# A nanobody against the helical face of ArsD

The target is ArsD, the bacterial arsenical resistance operon transcriptional repressor. The binder, a nanobody (VHH), covers a mostly helical patch that has nonpolar side chains toward one end and an arginine and acidic residues toward the other. All structures and binding outcomes here come from computational prediction, and none has been measured.

Target sequence: MKKILIYDPAMCCASGVCGPEVDPLLPRFAGMLAQLEGQGVEVERYNLAQQPIAFAQNTDVRAVLEKEGPEALPLIYIDGELVMQGRYPEMEERGAWVKQARQATAEISSE

Starting nanobody: QVQLQESGGGLVQPGGSLRLSCAASGTIGKFSLLGWYRQAPGKERELVASIFGDGYTHYAESVEGRFTISRDNVKNTLYLQMNSLKPEDTAMYYCRDILRDSWGQGTQVTVSS

Co-folded model of the target and the binder:
């Protein structure tokens, strides 16, 4: 795993304008991203409320939004492949991604 | 909050033209992605065309070269110019603010001899 790319829904409204109920997965996901960065993974993240241009300029993201709407968010790409949409990873999935990134680093080092 | 209202549908003969309009009640903004969709009887709703606020457009293959999407950001209005209409273009046409997931109520287009 060299890069993770996240397209988030609009989340930054205190009045509930940003959308649904608070999801406890959000702090845990941020923690996983910090751990991946510490392992040398490039992390790139866009928020629909703050960076809408990024959503329209990515052809794959634009096509998903055209078909399914913003409820398809978040969109999560690992090394250019869409691996998750409409939700954030649960504990086991987060563990698997951290392990996958660690294994990629170990392989590079053994060469 | 944006409310969308389509107009310009109707009955037209094959080979004819129609121009659809979609008026927005609020500010759309230059960083919006707007689109026209259609739903024929018994089919799923499909994208016809989309336009980003900087003018980039995308067309369904079935309408490319015949339909033209455009927008007027001052008037907050989206347009669809439909030329060389075919019976298979018969559908309910909807406008959408894609990023806000806001839909109009639709306007019927019927292409029949």
């Amino acid at each position: 795993m060299k890069k993770i790319l996240i397209y988030d829904p609009a989340m930054c409204c205190a009045s509930g304008v940003c959308g649904p109920e608070v999801d406890p997965l959000l702090p845990r996901f941020a923690g996983m991203l910090a751990q991946l960065e510490g392992q040398g993974v490039e992390v790139e993240r866009y928020n629909l409320a703050q960076q809408p241009i990024a959503f329209a300029q990515n052809t794959d993201v634009r096509a998903v939004l055209e078909k399914e709407g913003p409820e398809a968010l978040p969109l999560i790409y690992i090394d250019g492949e869409l691996v998750m949409q409409g939700r954030y990873p649960e504990m086991e999935e987060r563990g698997a991604w951290v392990k996958q990134a660690r294994q990629a680093t170990a392989e590079i080092s053994s060469e | 909050q944006v409310q969308l209202q389509e107009s310009g549908g109707g009955l037209v003969q094959p080979g004819g033209s129609l121009r659809l309009s979609c008026a927005a009640s609020g500010t759309i903004g230059k960083f919006s992605l707007l689109g026209w969709y259609r739903q024929a009887p018994g089919k799923e709703r499909e994208l016809v065309a989309s336009i980003f606020g900087d003018g980039y457009t995308h067309y369904a293959e079935s309408v490319e070269g015949r339909f033209t999407i455009s927008r007027d950001n001052v008037k907050n209005t989206l347009y669809l110019q439909m030329n060389s209409l075919k019976p298979e273009d018969t559908a309910m046409y909807y406008c959408r603010d894609i990023l806000r997931d806001s839909w109009g109520q639709g306007t019927q287009v019927t292409v029949s001899s």

Residues are numbered sequentially along each chain, without an antibody numbering scheme. At the start, binder F31 (CDR1), F52 (CDR2) and L99 (CDR3) cover target L48, P52, I53 and A56. Target R62 meets binder L33, S50 and Y56, while target E66 is surrounded by binder Y37, L47, S50, H58, R96 and I98. Binder D101 lies against target P70.

Every mutation is in the binder. Each variant is built on the running best, initially the starting nanobody, and compared with it.

## The central helix and its nonpolar flank

With H58N, the binder's predicted hold on the target loosens. H58, in CDR2, hydrogen bonds to target E66, and with asparagine there the model cannot place the binder reliably. Asparagine can also donate a hydrogen bond, but it is shorter and may not reach the carboxylate.

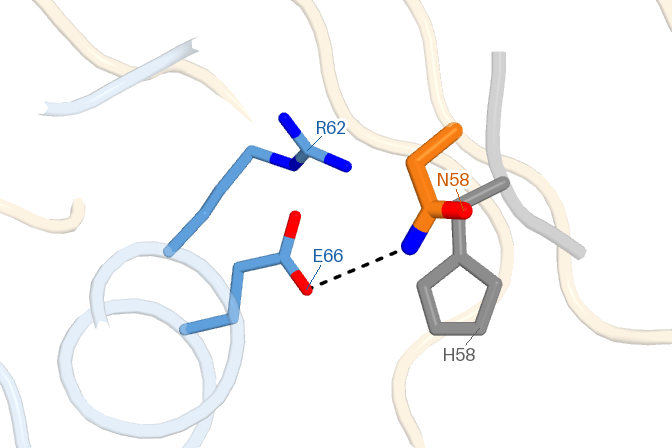
H58N near target R62 and E66, with the old side chain in gray, the new one in orange and target residues in blue. These views use one predicted model apiece and draw its polar contacts as dashes; some don't hold up in repeat predictions, and the text doesn't count them.

The double mutant F52W and L99F has diminished binding in the prediction. Binder F52 rests on target I53 and A56, and binder L99 on target L48. Both side chains grow, and no dependable pose emerges. Crowding is plausible, but this pair cannot show which mutation is responsible.

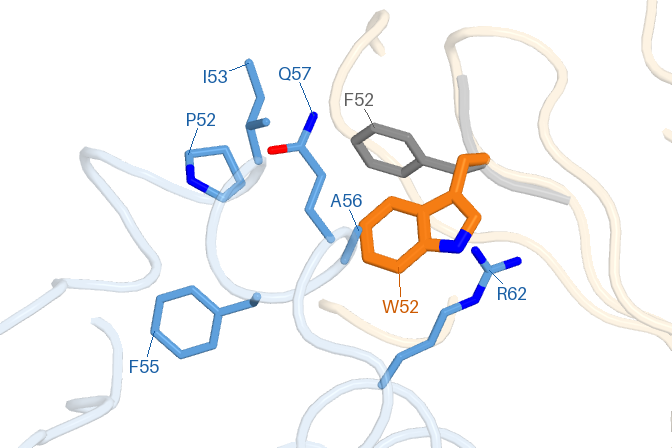
F52W laid onto the earlier design's pose, with target P52, I53, F55, A56, Q57 and R62.

For the I98L variant, we'd expect weaker binding than the running best's. I98, in CDR3, sits against target L65 and E66, and the leucine version has no well-defined pose. The two side chains are equally large and similarly nonpolar, so shape probably matters: isoleucine branches right next to the backbone, and leucine one carbon further out.

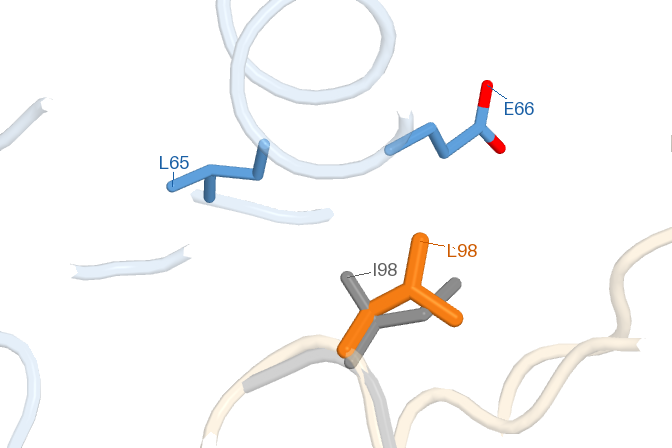
I98L laid onto the earlier design's pose, beside target L65 and E66.

The bottom line on L33K with I98W is poorer predicted binding. Binder L33, in CDR1, touches target R62, so lysine would bring like charges together. Tryptophan would need much more room than I98 takes up beside target L65 and E66. Either could explain why the model is unsure of the complex.

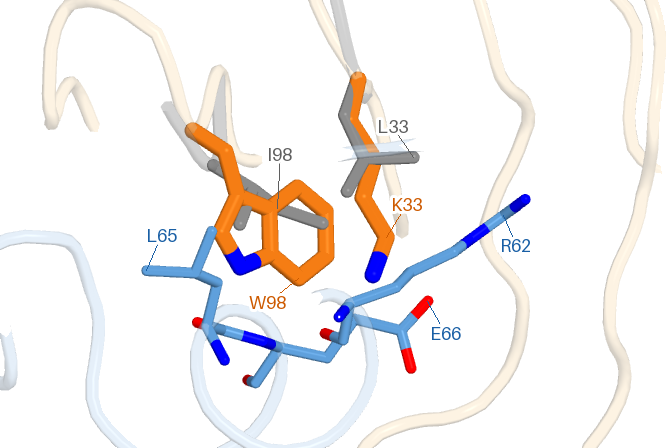
I98W and L33K laid onto the earlier design's pose, with target R62, L65 and E66.

In the modelled complex, F31V with F52V is an affinity-reducing change. The two binder phenylalanines together cover target P52, I53 and A56. Valines are much smaller and probably leave part of that surface bare, though the pose is too uncertain to confirm this or to single out either position.

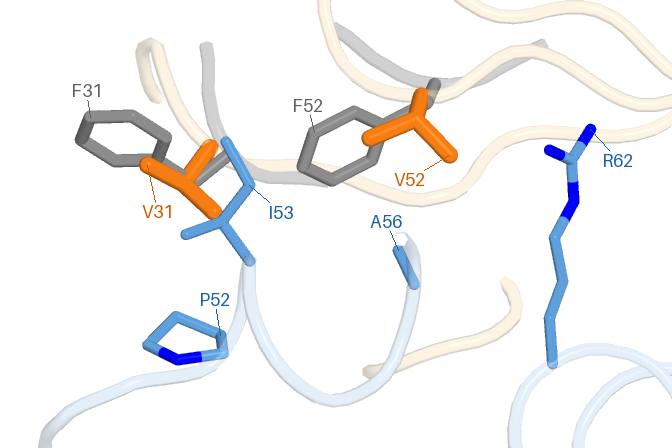
F52V and F31V near target P52, I53, A56 and R62.

With L33Y and D101A, the computed grip on the target slackens. One mutation puts a bulky ring where binder L33 meets target R62, and the other trims the CDR3 side chain that touches target P70. No reliable arrangement is found, and the two effects cannot be separated.

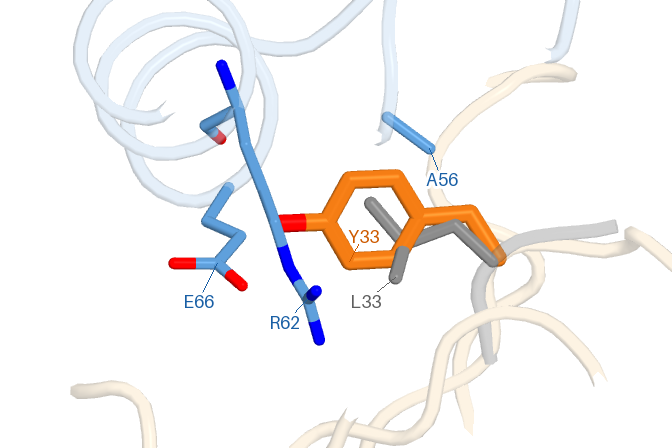
L33Y laid onto the earlier design's pose, with target A56, R62 and E66.

## CDR2 and the edges of the patch

The double mutant F52Y and T57I shows enhanced predicted binding. Binder Y52 keeps phenylalanine's contacts with target I53 and A56, reaches P52 as well, and hydrogen bonds to the backbone of I53. Binder position 57 only grazes target R62, whether it is threonine or isoleucine. Nearby, binder Y56 gains contact with target Q57, and binder F31 loses target I53.

Tyrosine plausibly suits this spot because its ring covers nonpolar surface while its hydroxyl can pair with the backbone. T57I is not tested separately, however, so the gain belongs to the pair. Both mutations are carried forward in the new running best.

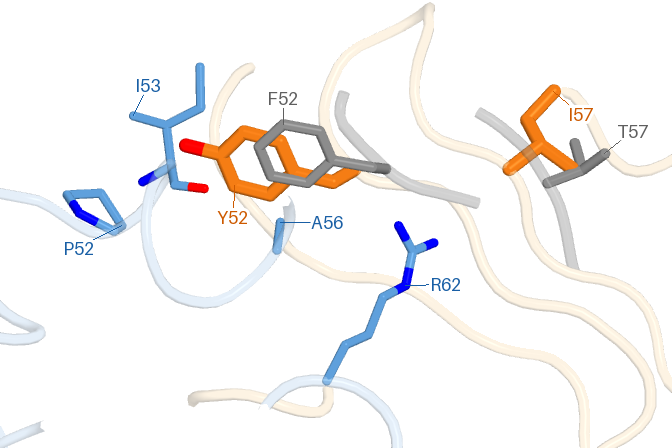
F52Y and T57I with target P52, I53, A56 and R62.

For the variant with Y56R and I98L, we'd expect binding to be far weaker than the running best's. Binder Y56, in CDR2, now lies against target I53 and Q57 and hydrogen bonds to Q57, with a further backbone hydrogen bond to target R62. Arginine removes the ring and adds positive charge near R62, and the model settles on no clear pose. Since I98L was already unfavorable alone, the loss cannot be assigned to Y56R.

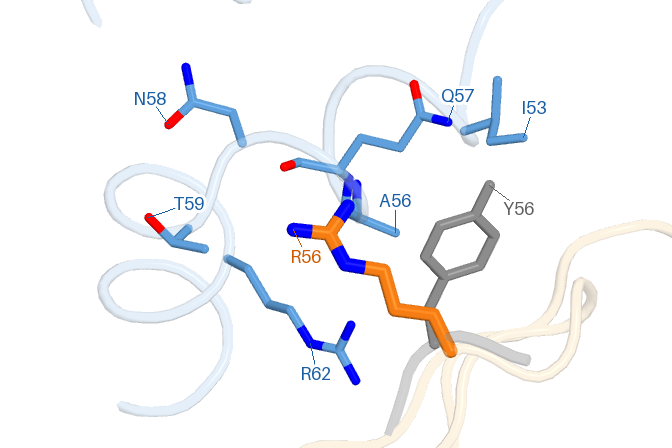
Y56R laid onto the earlier design's pose, with target I53, A56, Q57, N58, T59 and R62.

D101F comes down to much poorer predicted binding. Binder D101 touches target P70 and lies close to the like charge of target E71. A phenyl ring might seem a better neighbor for both, yet the binder can no longer be placed with confidence. The ring may be too large, or the aspartate may help shape CDR3.

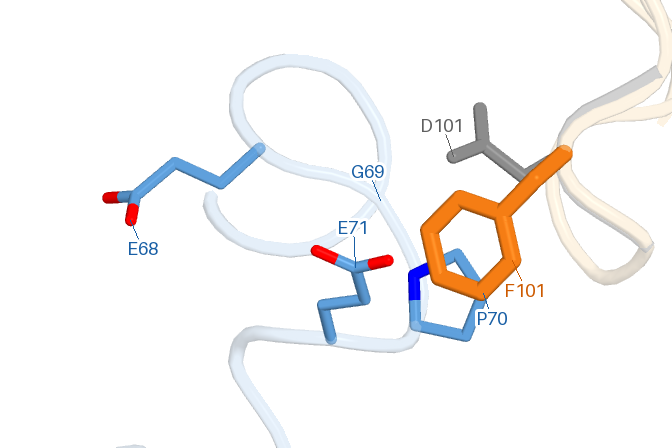
D101F laid onto the earlier design's pose, beside target E68, G69, P70 and E71.

For the complex as modelled, Y56M is a strongly affinity-reducing change, and the pose becomes uncertain. Methionine is nonpolar but lacks both the flat ring that meets target I53 and Q57 and the hydroxyl available for hydrogen bonding. This single mutation suggests that a flexible, oily chain cannot stand in for Y56.

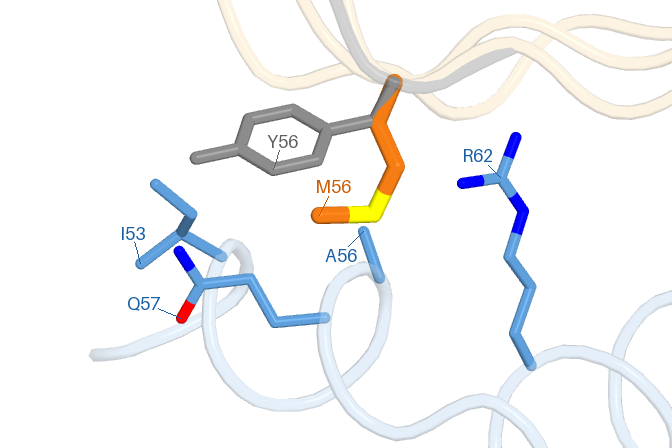
Y56M laid onto the earlier design's pose, with target I53, A56, Q57 and R62.

With F31D, the binder's hold on the target is predicted to tighten. By this stage binder F31 has no consistent contact with the target, whereas D31 rests against target P52. A smaller, polar side chain may fit this edge better than a ring with nothing to cover. No salt bridge appears, so the contacts do not point to charge as the cause. F31D joins the running best.

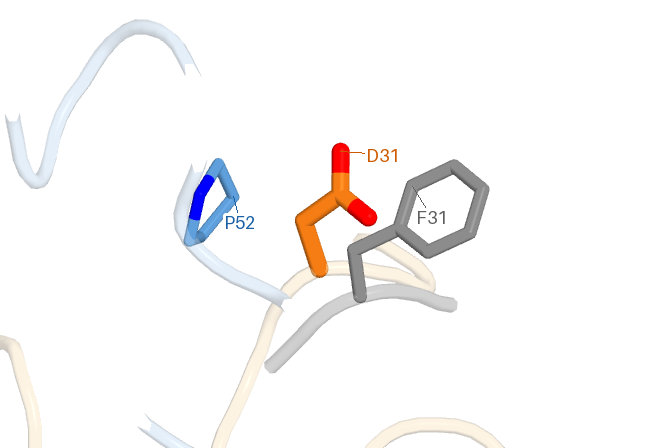
F31D beside target P52.

The D101Y mutant has sharply diminished binding in the prediction. Binder Y101 keeps the contact with target P70, adds one with E71 and hydrogen bonds to the backbone of E71, while the like-charge pairing disappears. These contacts look favorable and do not explain the result. Together with D101F, it suggests that aromatic rings are a poor replacement for this aspartate.

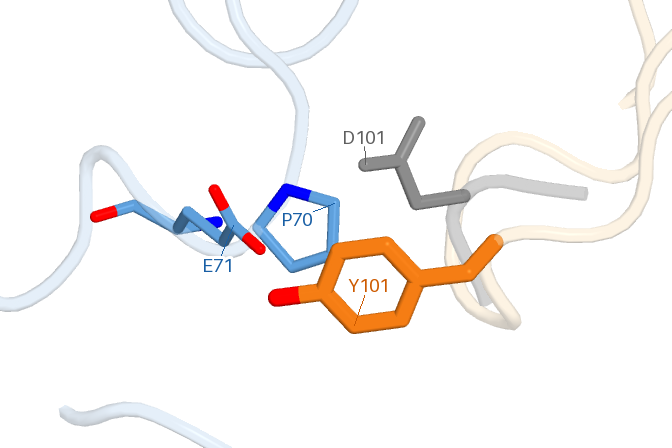
D101Y with target P70 and E71.

For the variant with Y56D and I98G, we'd expect far weaker binding than the running best's. Aspartate gives up the ring that lies against target I53 and Q57, and glycine removes the side chain that meets target L65 and E66. The model finds no convincing pose, plausibly because both areas lose their packing at once.

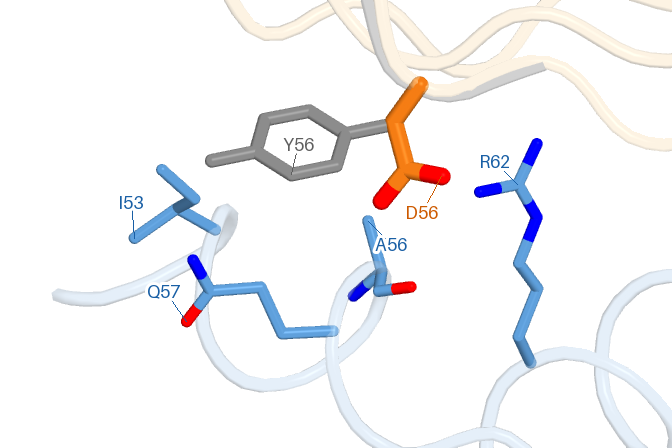
Y56D laid onto the earlier design's pose, with target I53, A56, Q57 and R62.

## CDR1 at target P52 and R62

The predicted upshot of D31R is much poorer binding. The mutation replaces the short acid beside target P52 with a long, positive side chain, and the binder's position becomes doubtful. Size or charge could be at fault, and the contacts do not distinguish them.

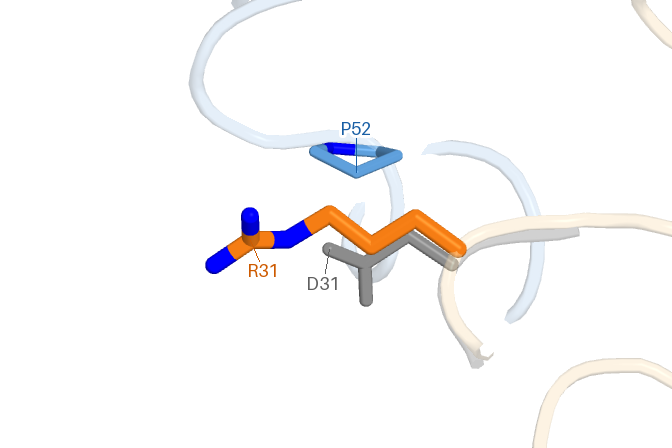
D31R laid onto the earlier design's pose, beside target P52.

In the computed complex, L33D is a change that greatly reduces affinity. Aspartate could in principle pair with target R62, which binder L33 touches, but no trustworthy pose results. Target E66 is also nearby, so an acid may be repelled as well as costly to bury. Leucine probably serves here as a neutral, moderately sized cover for the arginine.

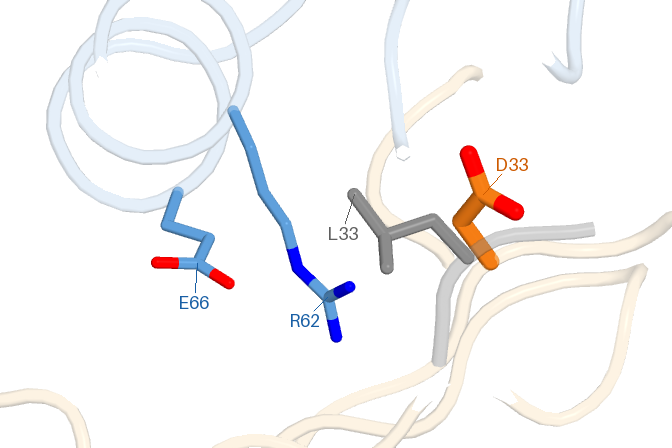
L33D laid onto the earlier design's pose, with target R62 and E66.

## CDR3 and the residues around the site

With L99F, the predicted hold on the target tightens. Binder L99 reaches only target L48, while F99 keeps that contact and extends to P52, F55 and L65. The larger ring appears to fill a nonpolar hollow that leucine only partly occupies, and it is carried forward. Its earlier pairing with F52W fared worse, which casts suspicion on the tryptophan, although the rest of the binder has also changed since then.

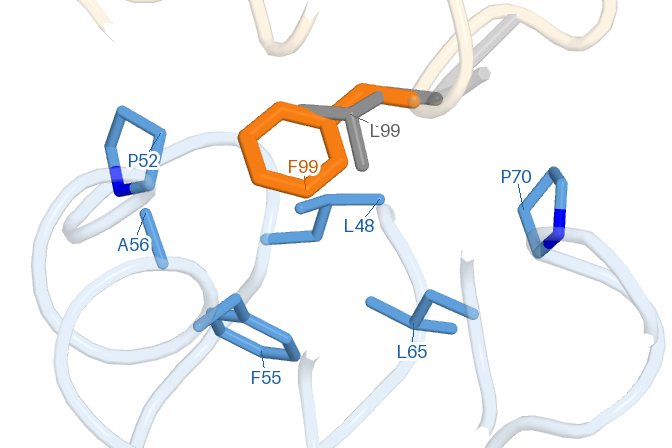
L99F among target L48, P52, F55, A56, L65 and P70.

In the double mutant H58R and I98V, predicted binding is about preserved. Binder R58 replaces histidine's hydrogen bond with a salt bridge to target E66, but it also lies against the like-charged target R62. Binder V98 retains target L65 and loses E66. Gains and losses may cancel, though neither mutation is tested alone. Valine notably shares isoleucine's branching next to the backbone. The running best stays as it is.

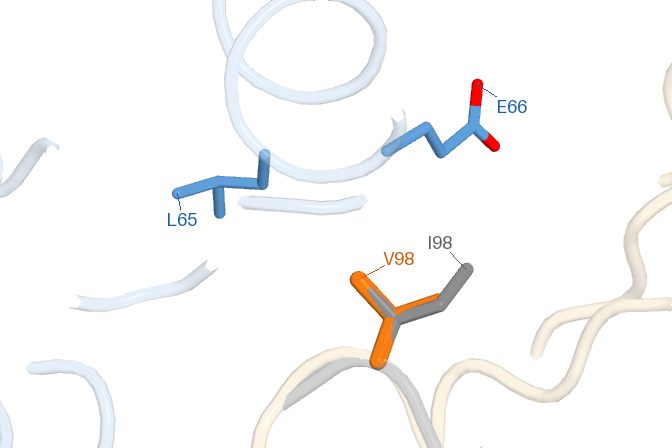
I98V beside target L65 and E66.

For the H58D variant, we'd expect binding to be much weaker than the running best's. The hydrogen bond to target E66 is lost and the binder adopts a different pose, in which D58 forms salt bridges with target R28 and R94 and touches M91. Repulsion from E66 probably disfavors the original arrangement, and the new ion pairs do not make up for it.

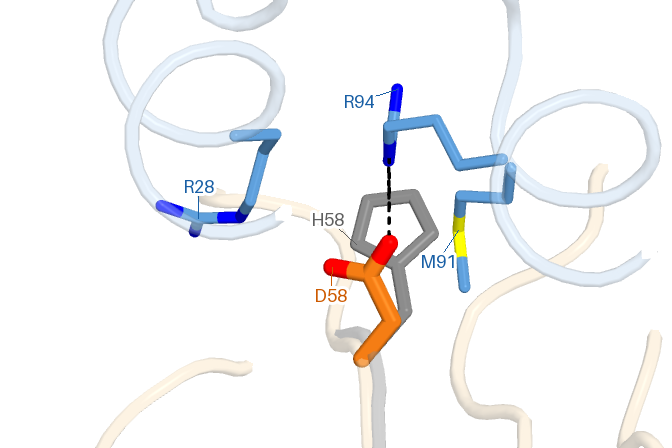
H58D with the old binder laid onto the new pose, near target R28, M91 and R94.

The bottom line on D31Q is that predicted binding is essentially unaffected. Binder Q31 touches target P52 just as D31 does, which suggests that this position does not need a negative charge. The running best keeps D31.

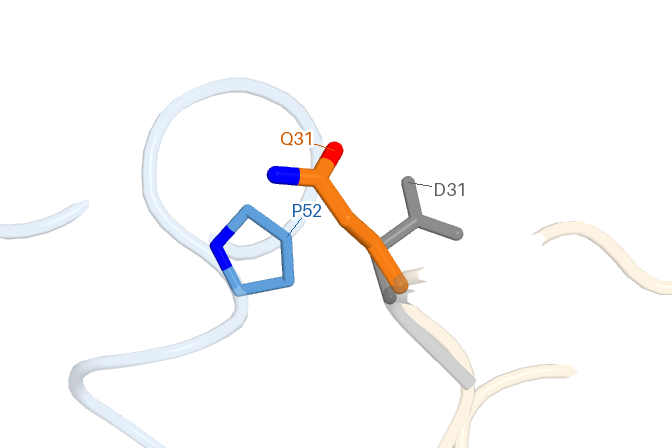
D31Q beside target P52.

## The whole interface

The best design overall carries F31D, F52Y, T57I and L99F. It is predicted to bind far better than the starting nanobody, and its interface is modelled with confidence.

Final nanobody: QVQLQESGGGLVQPGGSLRLSCAASGTIGKDSLLGWYRQAPGKERELVASIYGDGYIHYAESVEGRFTISRDNVKNTLYLQMNSLKPEDTAMYYCRDIFRDSWGQGTQVTVSS

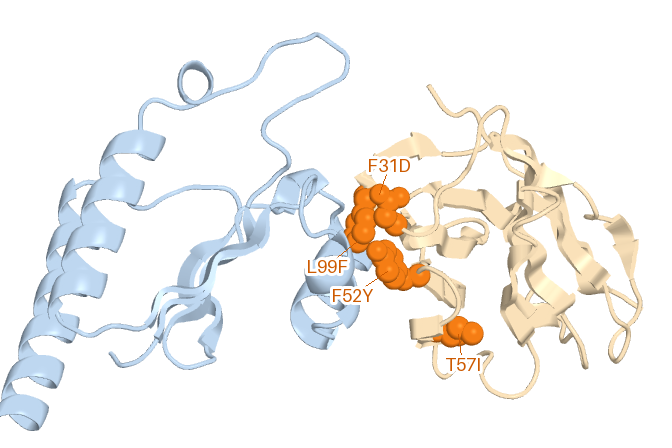
The final complex, with the target in pale blue, the binder in pale orange and the side chains that differ from the start as orange spheres.

## What ArsD wants from a binder

On the nonpolar side, the predictions favor aromatic rings at particular positions. Binder F99 fills the space among target L48, P52, F55 and L65, Y56 lies against target I53 and Q57, and Y52, introduced together with I57, covers target P52, I53 and A56. At binder position 31, beside target P52, a polar residue such as aspartate or glutamine is preferred.

Around target R62 and E66, the predictions favor keeping leucine at binder position 33 and, at 58, a hydrogen bond donor long enough to reach E66. Position 98 appears to need a compact nonpolar side chain branched next to the backbone, with isoleucine the best supported. Binder Y37, L47, S50 and R96 also contact E66, but they are never varied.

The predictions argue against acids at binder positions 33 and 58, asparagine at 58, arginine at 31, methionine at 56 and leucine at 98. They also disfavor aromatic rings in place of binder D101, even when the ring makes additional contacts.